A lone tryptophan sits on a helix of the target, an acyl carrier protein from Nostoc, in a patch of hydrophobic side chains with glutamates nearby. The binder is a nanobody that meets this patch with its three CDR loops and part of its framework. All structures and binding changes described here are computed by a model that judges each variant's interface, and none is measured.

Target sequence: MELENLQIDSTLKISEVLKTKVTVAEIQAWLISYLASALEIASDEIDVTLPLHSYGLDSSAAVSLTGDLGDFLECQLEPDLLIDYPTIEALAQHLGDIEEITL

Starting nanobody: QLQLVETGGGLVKPGGSLRLSCVVSGFKLAHLVLAWVRQAPGKELEWVSTIAAFSGTTYYEDSVRGRFTISTDNAKNTLYLQMSSLKPEDTAVYYCARVRVINFYYVLGPDPWGQGTQVTVSS

Structure prediction before any mutation:
Amino acid sequence: MELENLQIDSTLKISEVLKTKVTVAEIQAWLISYLASALEIASDEIDVTLPLHSYGLDSSAAVSLTGDLGDFLECQLEPDLLIDYPTIEALAQHLGDIEEITL
Amino acid sequence: QLQLVETGGGLVKPGGSLRLSCVVSGFKLAHLVLAWVRQAPGKELEWVSTIAAFSGTTYYEDSVRGRFTISTDNAKNTLYLQMSSLKPEDTAVYYCARVRVINFYYVLGPDPWGQGTQVTVSS
């Protein structure tokens, strides 16, 4: 799988500085912030080990979450990922362990 | 659609301070990774600082570390760059930009750029 080149010369210089891999911790932080915002609660009230459905996340919200996460990661994420990885901790670990994602 | 508007530039003497602002429209800033970049006359774009707004994690180019502070205000959907101990070498047009992810790597540049804000550090 090859990186997508966008043909913008000024950005290639900066991409060397920013060529850090997205980490499990960053994906987890993104998910915490997303859920806290959606629930209108503080981020420290989010327990990453609880199933997402325990926060009242319905199927529409699950589609929105995986869609928005996919937009952040620039990949297509199926909502059924939440069946196999139903907690923030499990989902972030799974996605952070992936070496490449086909665009 | 993402819109980024930079303000707060000006003329300042060496050793002085400025605070740049970048108002973000079309996206919740709290879900983004955002950067400041700058372009001095006749030079290529240079990365200055990045913040992952969802975690507060910050990154700085070596020449600005300890002098510049990147921050956000989620309620105002606004990114800031507090610049202090300014040097003539900091003279540039400053732009804010969204950092994208390509194949799990952070990449800057695919989104449209704003007009930027001029910072001039001169005696």
């Amino acid at each position: 799988m090859e990186l997508e080149n966008l043909q913008i010369d000024s950005t290639l210089k900066i991409s060397e500085v920013l060529k850090t891999k997205v980490t499990v911790a960053e994906i987890q932080a993104w998910l915490i912030s997303y859920l806290a915002s959606a629930l209108e609660i503080a981020s420290d009230e989010i327990d990453v080990t609880l199933p997402l459905h325990s926060y009242g996340l319905d199927s529409s919200a699950a589609v929105s979450l995986t869609g928005d996460l996919g937009d952040f990661l620039e990949c297509q994420l199926e909502p059924d990922l939440l069946i196999d990885y139903p907690t923030i901790e499990a989902l972030a670990q799974h996605l952070g362990d992936i070496e490449e994602i086909t665009l | 659609q993402l819109q980024l508007v930079e303000t707060g530039g000006g003329l300042v003497k060496p050793g002085g301070s400025l605070r740049l602002s970048c108002v973000v429209s079309g996206f919740k800033l709290a879900h983004l990774v955002l950067a400041w970049v700058r372009q001095a006359p006749g030079k290529e774009l240079e990365w200055v600082s990045t913040i992952a707004a969802f975690s507060g994690t910050t990154y700085y180019e070596d020449s600005v570390r300890g002098r510049f502070t990147i921050s956000t205000d989620n309620a105002k959907n606004t990114l800031y760059l507090q610049m202090s101990s300014l040097k003539p070498e900091d003279t540039a047009v400053y732009y804010c930009a969204r950092v994208r992810v390509i194949n799990f790597y952070y990449v800057l540049g695919p989104d449209p750029w704003g007009q930027g804000t001029q910072v001039t550090v001169s005696s």

Residues are numbered sequentially along each chain, without an antibody numbering scheme. Each design is made from, and compared with, the current lead, which at the outset is the starting nanobody.

## Design 1: V101K

What does V101K, in the binder's CDR3, do to the complex? It is predicted to destabilize it. The valine rests against target V22, F72 and L73, whereas the lysine variant cannot be placed with confidence. A charge is probably costly among these hydrophobic side chains, and the valine stays.

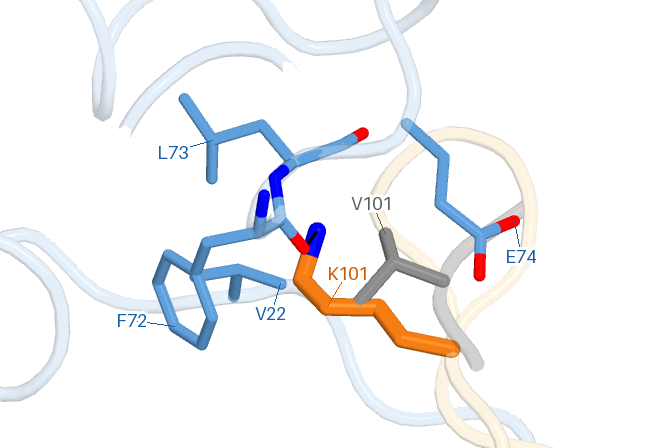
V101K is shown with the old side chain in gray, the new one in orange, and target V22, F72, L73 and E74 in blue. Each close-up shows one of several predicted models, with close polar atoms joined by dashes; the text counts only contacts that most of the models share.

## Design 2: T50S, R100M and N103Y

How does T50S in CDR2 fare alongside R100M and N103Y in CDR3? Predicted affinity falls. In the current lead, binder T50 grazes target L18, binder R100 forms a salt bridge with target E74, and binder N103 lies against target E100. The variant has no reliable pose, so the loss cannot be traced to one swap. All three are dropped.

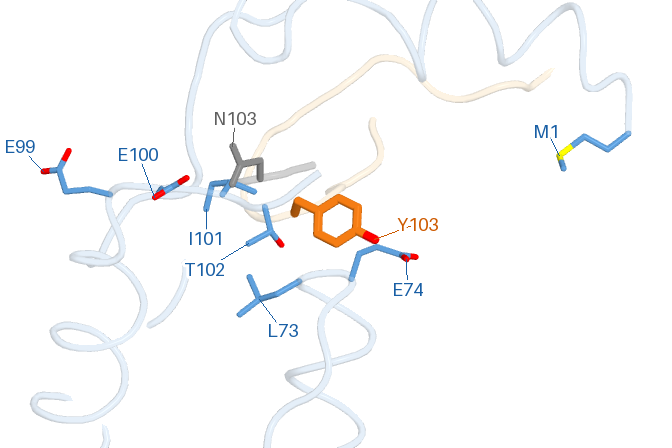
N103Y appears with target residues including L73, E74, E100 and I101.

## Design 3: H31L

What follows from H31L in CDR1? Predicted affinity rises, and this design becomes the current lead. The histidine makes a backbone hydrogen bond to target W30 and leans on target Y34. Leucine keeps both and also packs against the target's W30 and S33, while binder A30 gains a backbone hydrogen bond to that serine. A nonpolar side chain seems to fit this aromatic stretch of helix better than the polar ring.

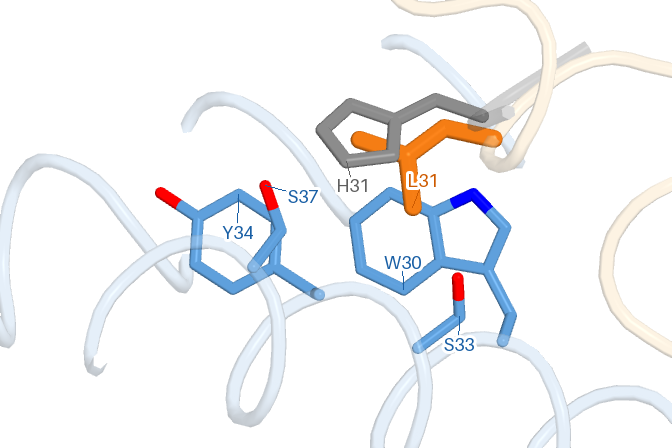
H31L is drawn beside target W30, S33, Y34 and S37.

## Design 4: L31V

What about L31V, a shorter nonpolar side chain at the same spot? It is predicted to diminish binding sharply. Leucine spans target W30, S33 and Y34, but with valine the model finds no convincing arrangement. Valine branches close to the backbone and may lack the necessary reach, so leucine remains.

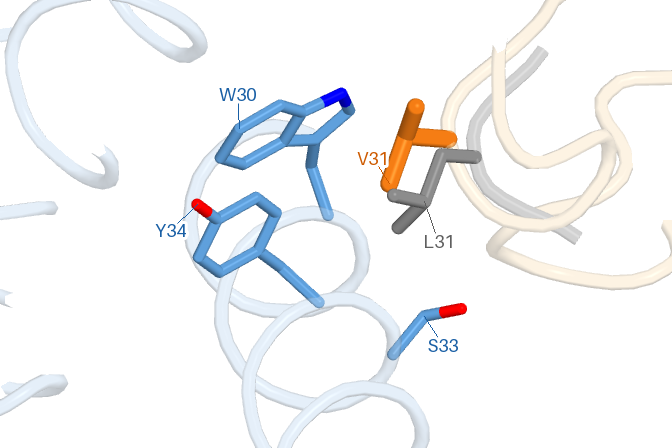
L31V is shown with target W30, S33 and Y34.

## Design 5: N103I

How does the complex respond to N103I in CDR3? Predicted affinity decreases, and the swap is set aside. The asparagine only brushes target I101, and the isoleucine only brushes target L103, both at the end of the target chain. Such faint contacts do not explain the loss.

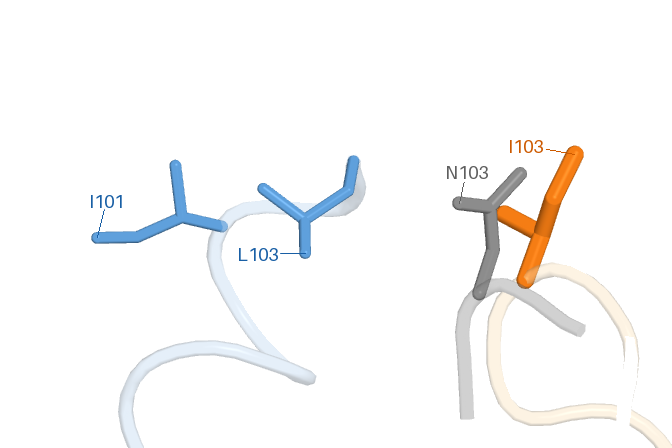
N103I appears with target I101 and L103.

## Design 6: Y106R

What happens when Y106R puts a positive charge in CDR3? The swap is predicted to destabilize the complex. Tyrosine lies against target V22 and E26 and hydrogen bonds to the glutamate. Arginine forms a salt bridge with target E26, hydrogen bonds to target T20 and packs against target L18 and V22, while binder N103 gains a backbone bond with target L73.

These contacts look attractive, yet the design loses and tyrosine stays. Perhaps the ring covers this partly hydrophobic surface without the cost of stripping water from a charge.

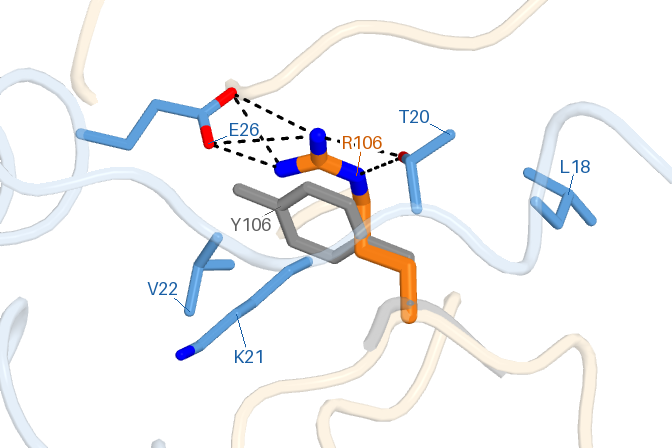
Y106R is drawn among target L18, T20, K21, V22 and E26.

## Design 7: V101I

Does V101I, which adds one carbon in CDR3, make a difference? Predicted affinity is about the same. Isoleucine touches target V22, F72 and L73 just as valine does, suggesting that this cluster accepts a little more bulk if it is aliphatic. The current lead keeps valine.

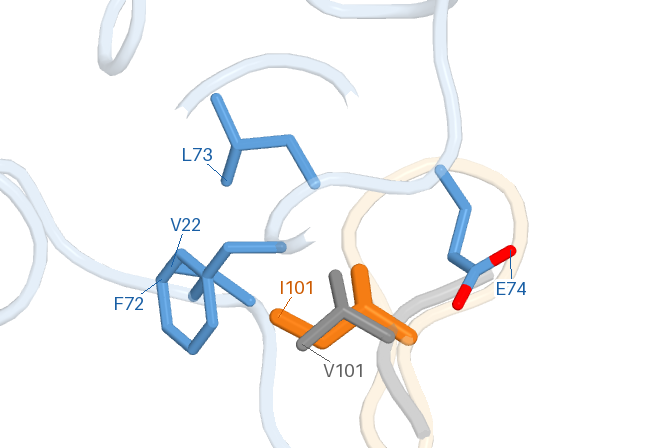
V101I is shown with target V22, F72, L73 and E74.

## Design 8: A30Q, V101Y and N103H

What comes of combining A30Q in CDR1 with V101Y and N103H in CDR3? Predicted affinity falls, and none is kept. The glutamine adds hydrogen bonds to target S33, but the pose shifts. The new tyrosine gives up valine's hydrophobic cluster and merely skims target T20, E74 and L103, while the histidine finds no lasting partner. Binder Y106 also loses its packing against target V22 and E26. Tyrosine may be too large for position 101, though this design does not isolate it.

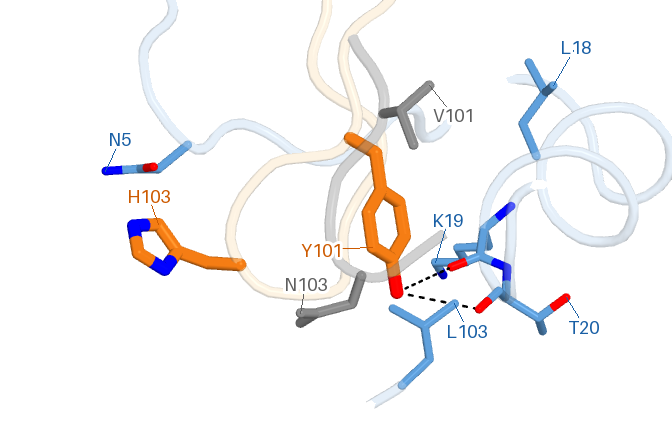
V101Y and N103H are shown with the old binder laid onto the new pose, alongside target N5, L18, K19, T20 and L103.

## Design 9: S55N, F104M and Y105R

Where do S55N in CDR2 and F104M and Y105R in CDR3 take the design? Together they are predicted to diminish binding. Asparagine settles against target A29, which serine only grazed. Methionine keeps the backbone bond with target V22 but loses phenylalanine's packing against target L95 and I101. Arginine retains tyrosine's contact with target T20 but not K21, and binder W47 comes away from target I14. The lost packing may outweigh the gain, and the current lead stands.

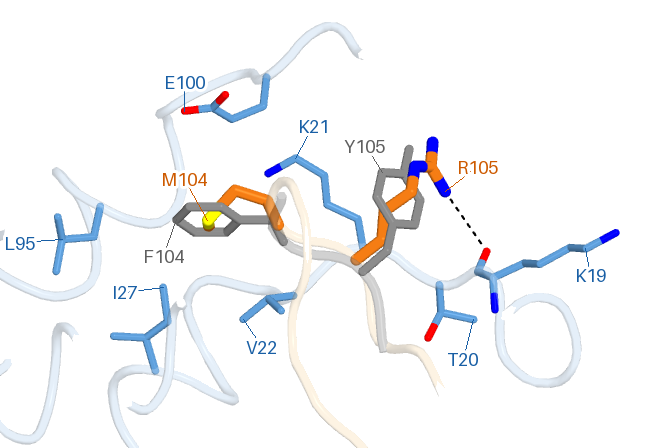
F104M and Y105R appear with target residues including T20, K21, V22 and L95.

## Design 10: S55A

What is the effect of S55A, which removes a hydroxyl from CDR2? Predicted affinity holds roughly level, so the current lead is unchanged. Serine lightly touches target A29, and alanine lightly touches target E26 and A29. Elsewhere, binder T57 gains a hydrogen bond to target E26 as binder A30 loses its bond to target S33, changes that may offset each other.

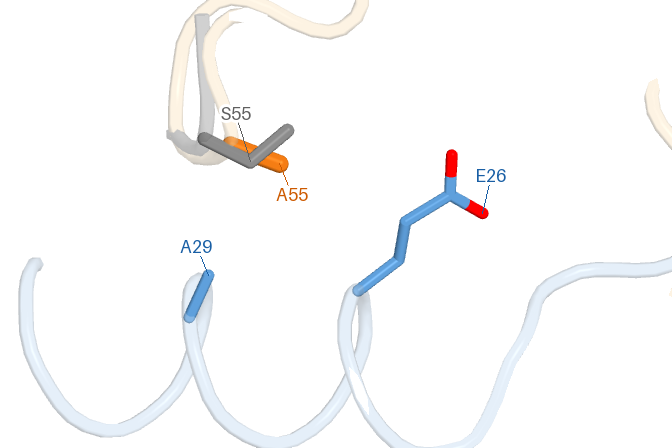
S55A is drawn beside target E26 and A29.

## Design 11: Y59F, R100Q and V101Q

How do Y59F in CDR2 and R100Q and V101Q in CDR3 work together? Predicted affinity falls steeply, and all are discarded. In the current lead, these positions supply a glancing touch on target E26, the salt bridge to target E74 and the packing against target V22, F72 and L73. No trustworthy pose emerges for the variant. A polar residue at binder position 101 is a plausible cause, given V101K, but the other swaps may contribute.

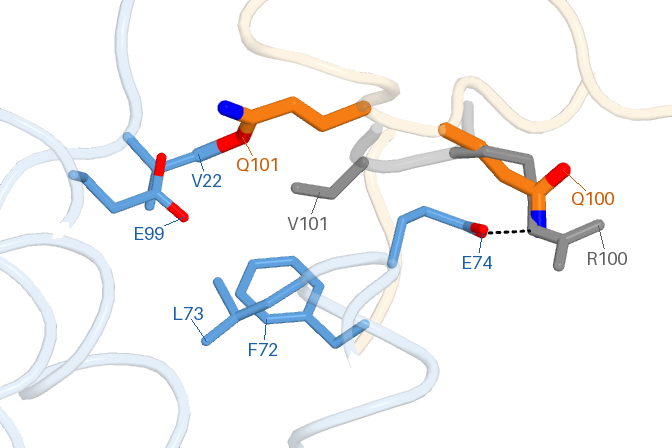
V101Q and R100Q are shown with target V22, F72, L73, E74 and E99.

## Design 12: A52L

What does the larger side chain of A52L do in CDR2? It is predicted to stabilize the complex, and this design takes over as the current lead. Alanine has no consistent contact with the target, whereas leucine reaches target E26, and the pose shifts. Glutamate has nonpolar carbons below its charged tip, which may give leucine a surface to rest on. The shift itself could also help.

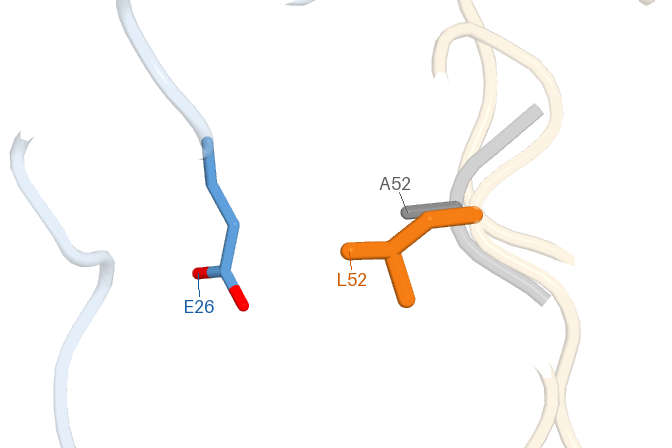
A52L appears next to target E26.

## Design 13: R100G

What if R100G removes a CDR3 side chain altogether? Predicted affinity hardly moves. The salt bridge to target E74 disappears, and glycine makes no stable contact in its place. Salt bridges often contribute little when water competes for both charges, which may be the case here. The current lead retains arginine.

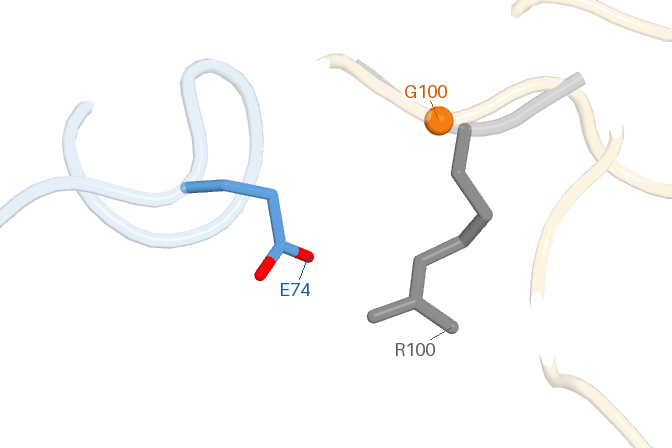
R100G is shown with target E74.

## Design 14: V99I, V101K and Y105Q

What is the result of making V99I, V101K and Y105Q together in CDR3? They are predicted to destabilize the complex severely, and none carries forward. In a shifted pose, isoleucine gains packing against target I14 and L18, but lysine leaves valine's hydrophobic cluster for target E74, and glutamine loses tyrosine's hold on target T20 and K21. Binder F104 loses its backbone bond with target V22 and its contact with target L73, and binder A30 loses its bond to target S33. Lysine is a suspect from its earlier showing alone, but may not account for the whole loss.

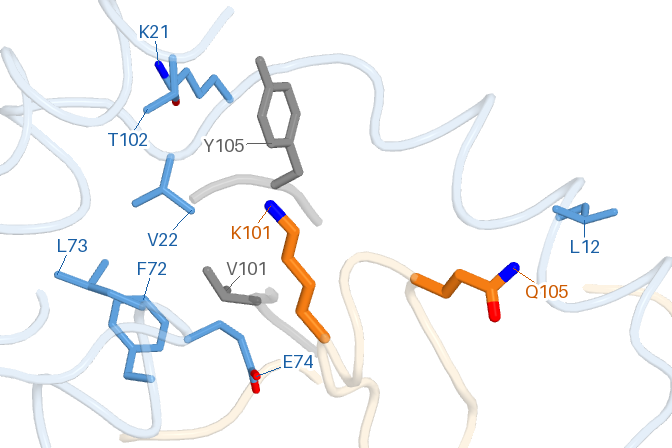
V101K and Y105Q are drawn with target residues including K21, V22, F72, L73 and E74.

## Design 15: S55A, V107T and P110S

How does S55A in CDR2 fare when joined by V107T and P110S in CDR3? Predicted affinity increases, and all three enter the current lead. Alanine grazes target A29 as serine did, threonine newly brushes target L18, and binder position 110 has no steady contact before or after. Binder A30 even loses its bond to target S33. The contacts do not explain the gain. A change in loop flexibility is possible, but no single swap can take the credit.

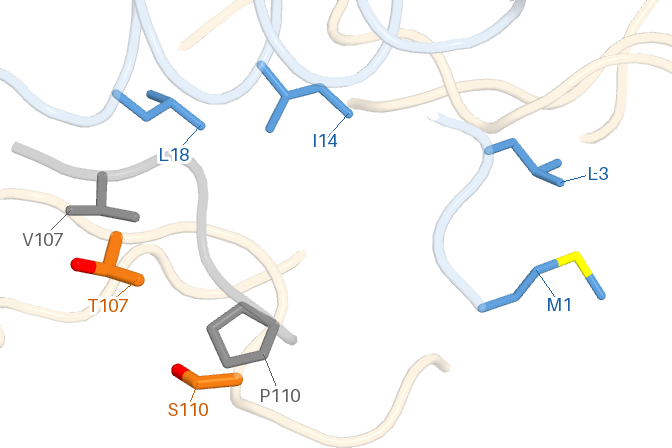
V107T and P110S appear with target M1, L3, I14 and L18.

## Design 16: L31F

What happens when L31F brings an aromatic ring to this CDR1 position? Predicted affinity decreases, so leucine is kept. Phenylalanine preserves the backbone bond to target W30 and the contacts with target S33 and Y34, but trades packing on the tryptophan for target S37. Of the four residues tried here, only leucine is seen packing against target W30, which may be its advantage.

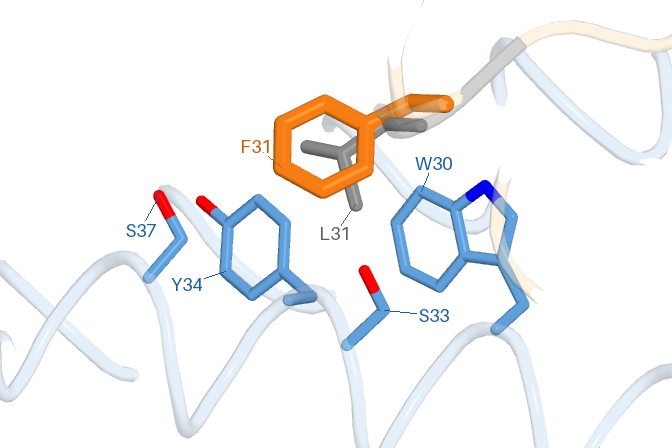
L31F is shown beside target W30, S33, Y34 and S37.

## Design 17: F104G

What does F104G, which takes a ring out of CDR3, do to binding? Predicted affinity is essentially unchanged, and the current lead stays. Packing against target L73, C75 and I98 vanishes, but the backbone bond with target V22 survives. Binder Y106 gains contact with target T20, while binder V101 loses target F72. The backbone may matter more here than the side chain.

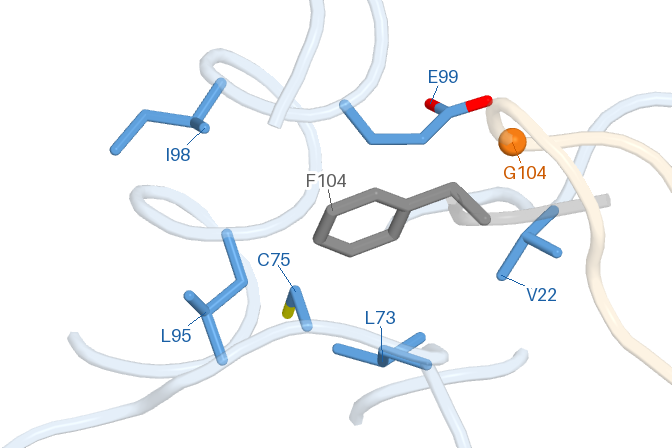
F104G is drawn with target residues including V22, L73, C75 and I98.

## What this target wants

The best design overall is design 15, carrying H31L, A52L, S55A, V107T and P110S. Its predicted affinity is far above that of the starting nanobody, although the modelled interface is only moderately confident.

Final nanobody: QLQLVETGGGLVKPGGSLRLSCVVSGFKLALLVLAWVRQAPGKELEWVSTILAFAGTTYYEDSVRGRFTISTDNAKNTLYLQMSSLKPEDTAVYYCARVRVINFYYTLGSDPWGQGTQVTVSS

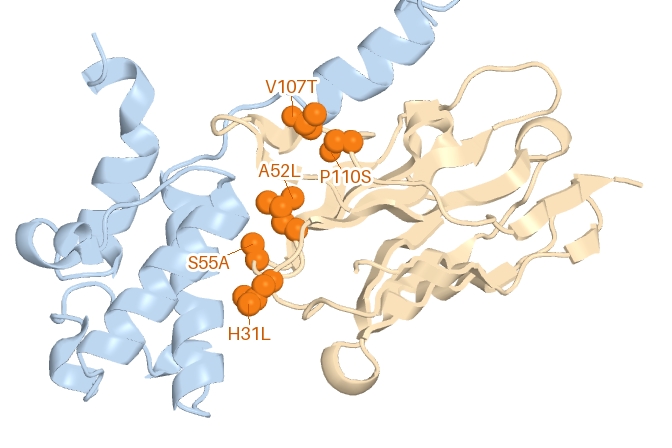
The whole final complex is shown with the target in pale blue, the binder in pale orange and the side chains that differ from the start as orange spheres.

The predictions favor nonpolar side chains of well-matched size. That means leucine at binder position 31 against target W30, S33 and Y34, leucine at binder position 52 against target E26, and valine or isoleucine at binder position 101 against target V22, F72 and L73. They also prefer tyrosine to arginine at binder position 106, and they favor S55A, V107T and P110S as a set.

Binder W47, F54 and Y105 add aromatic packing, around target V17, W30 and K21 respectively, though none is tested alone. The side chains of binder R100 and F104 each appear dispensable, with the backbone bond from position 104 to target V22 persisting even with glycine.

On the binder, the predictions disfavor histidine, valine or phenylalanine at 31, isoleucine at 103, and lysine at 101, where glutamine and tyrosine are also suspect. Above all, they argue against trading well-fitted hydrophobic packing for extra hydrogen bonds or charges.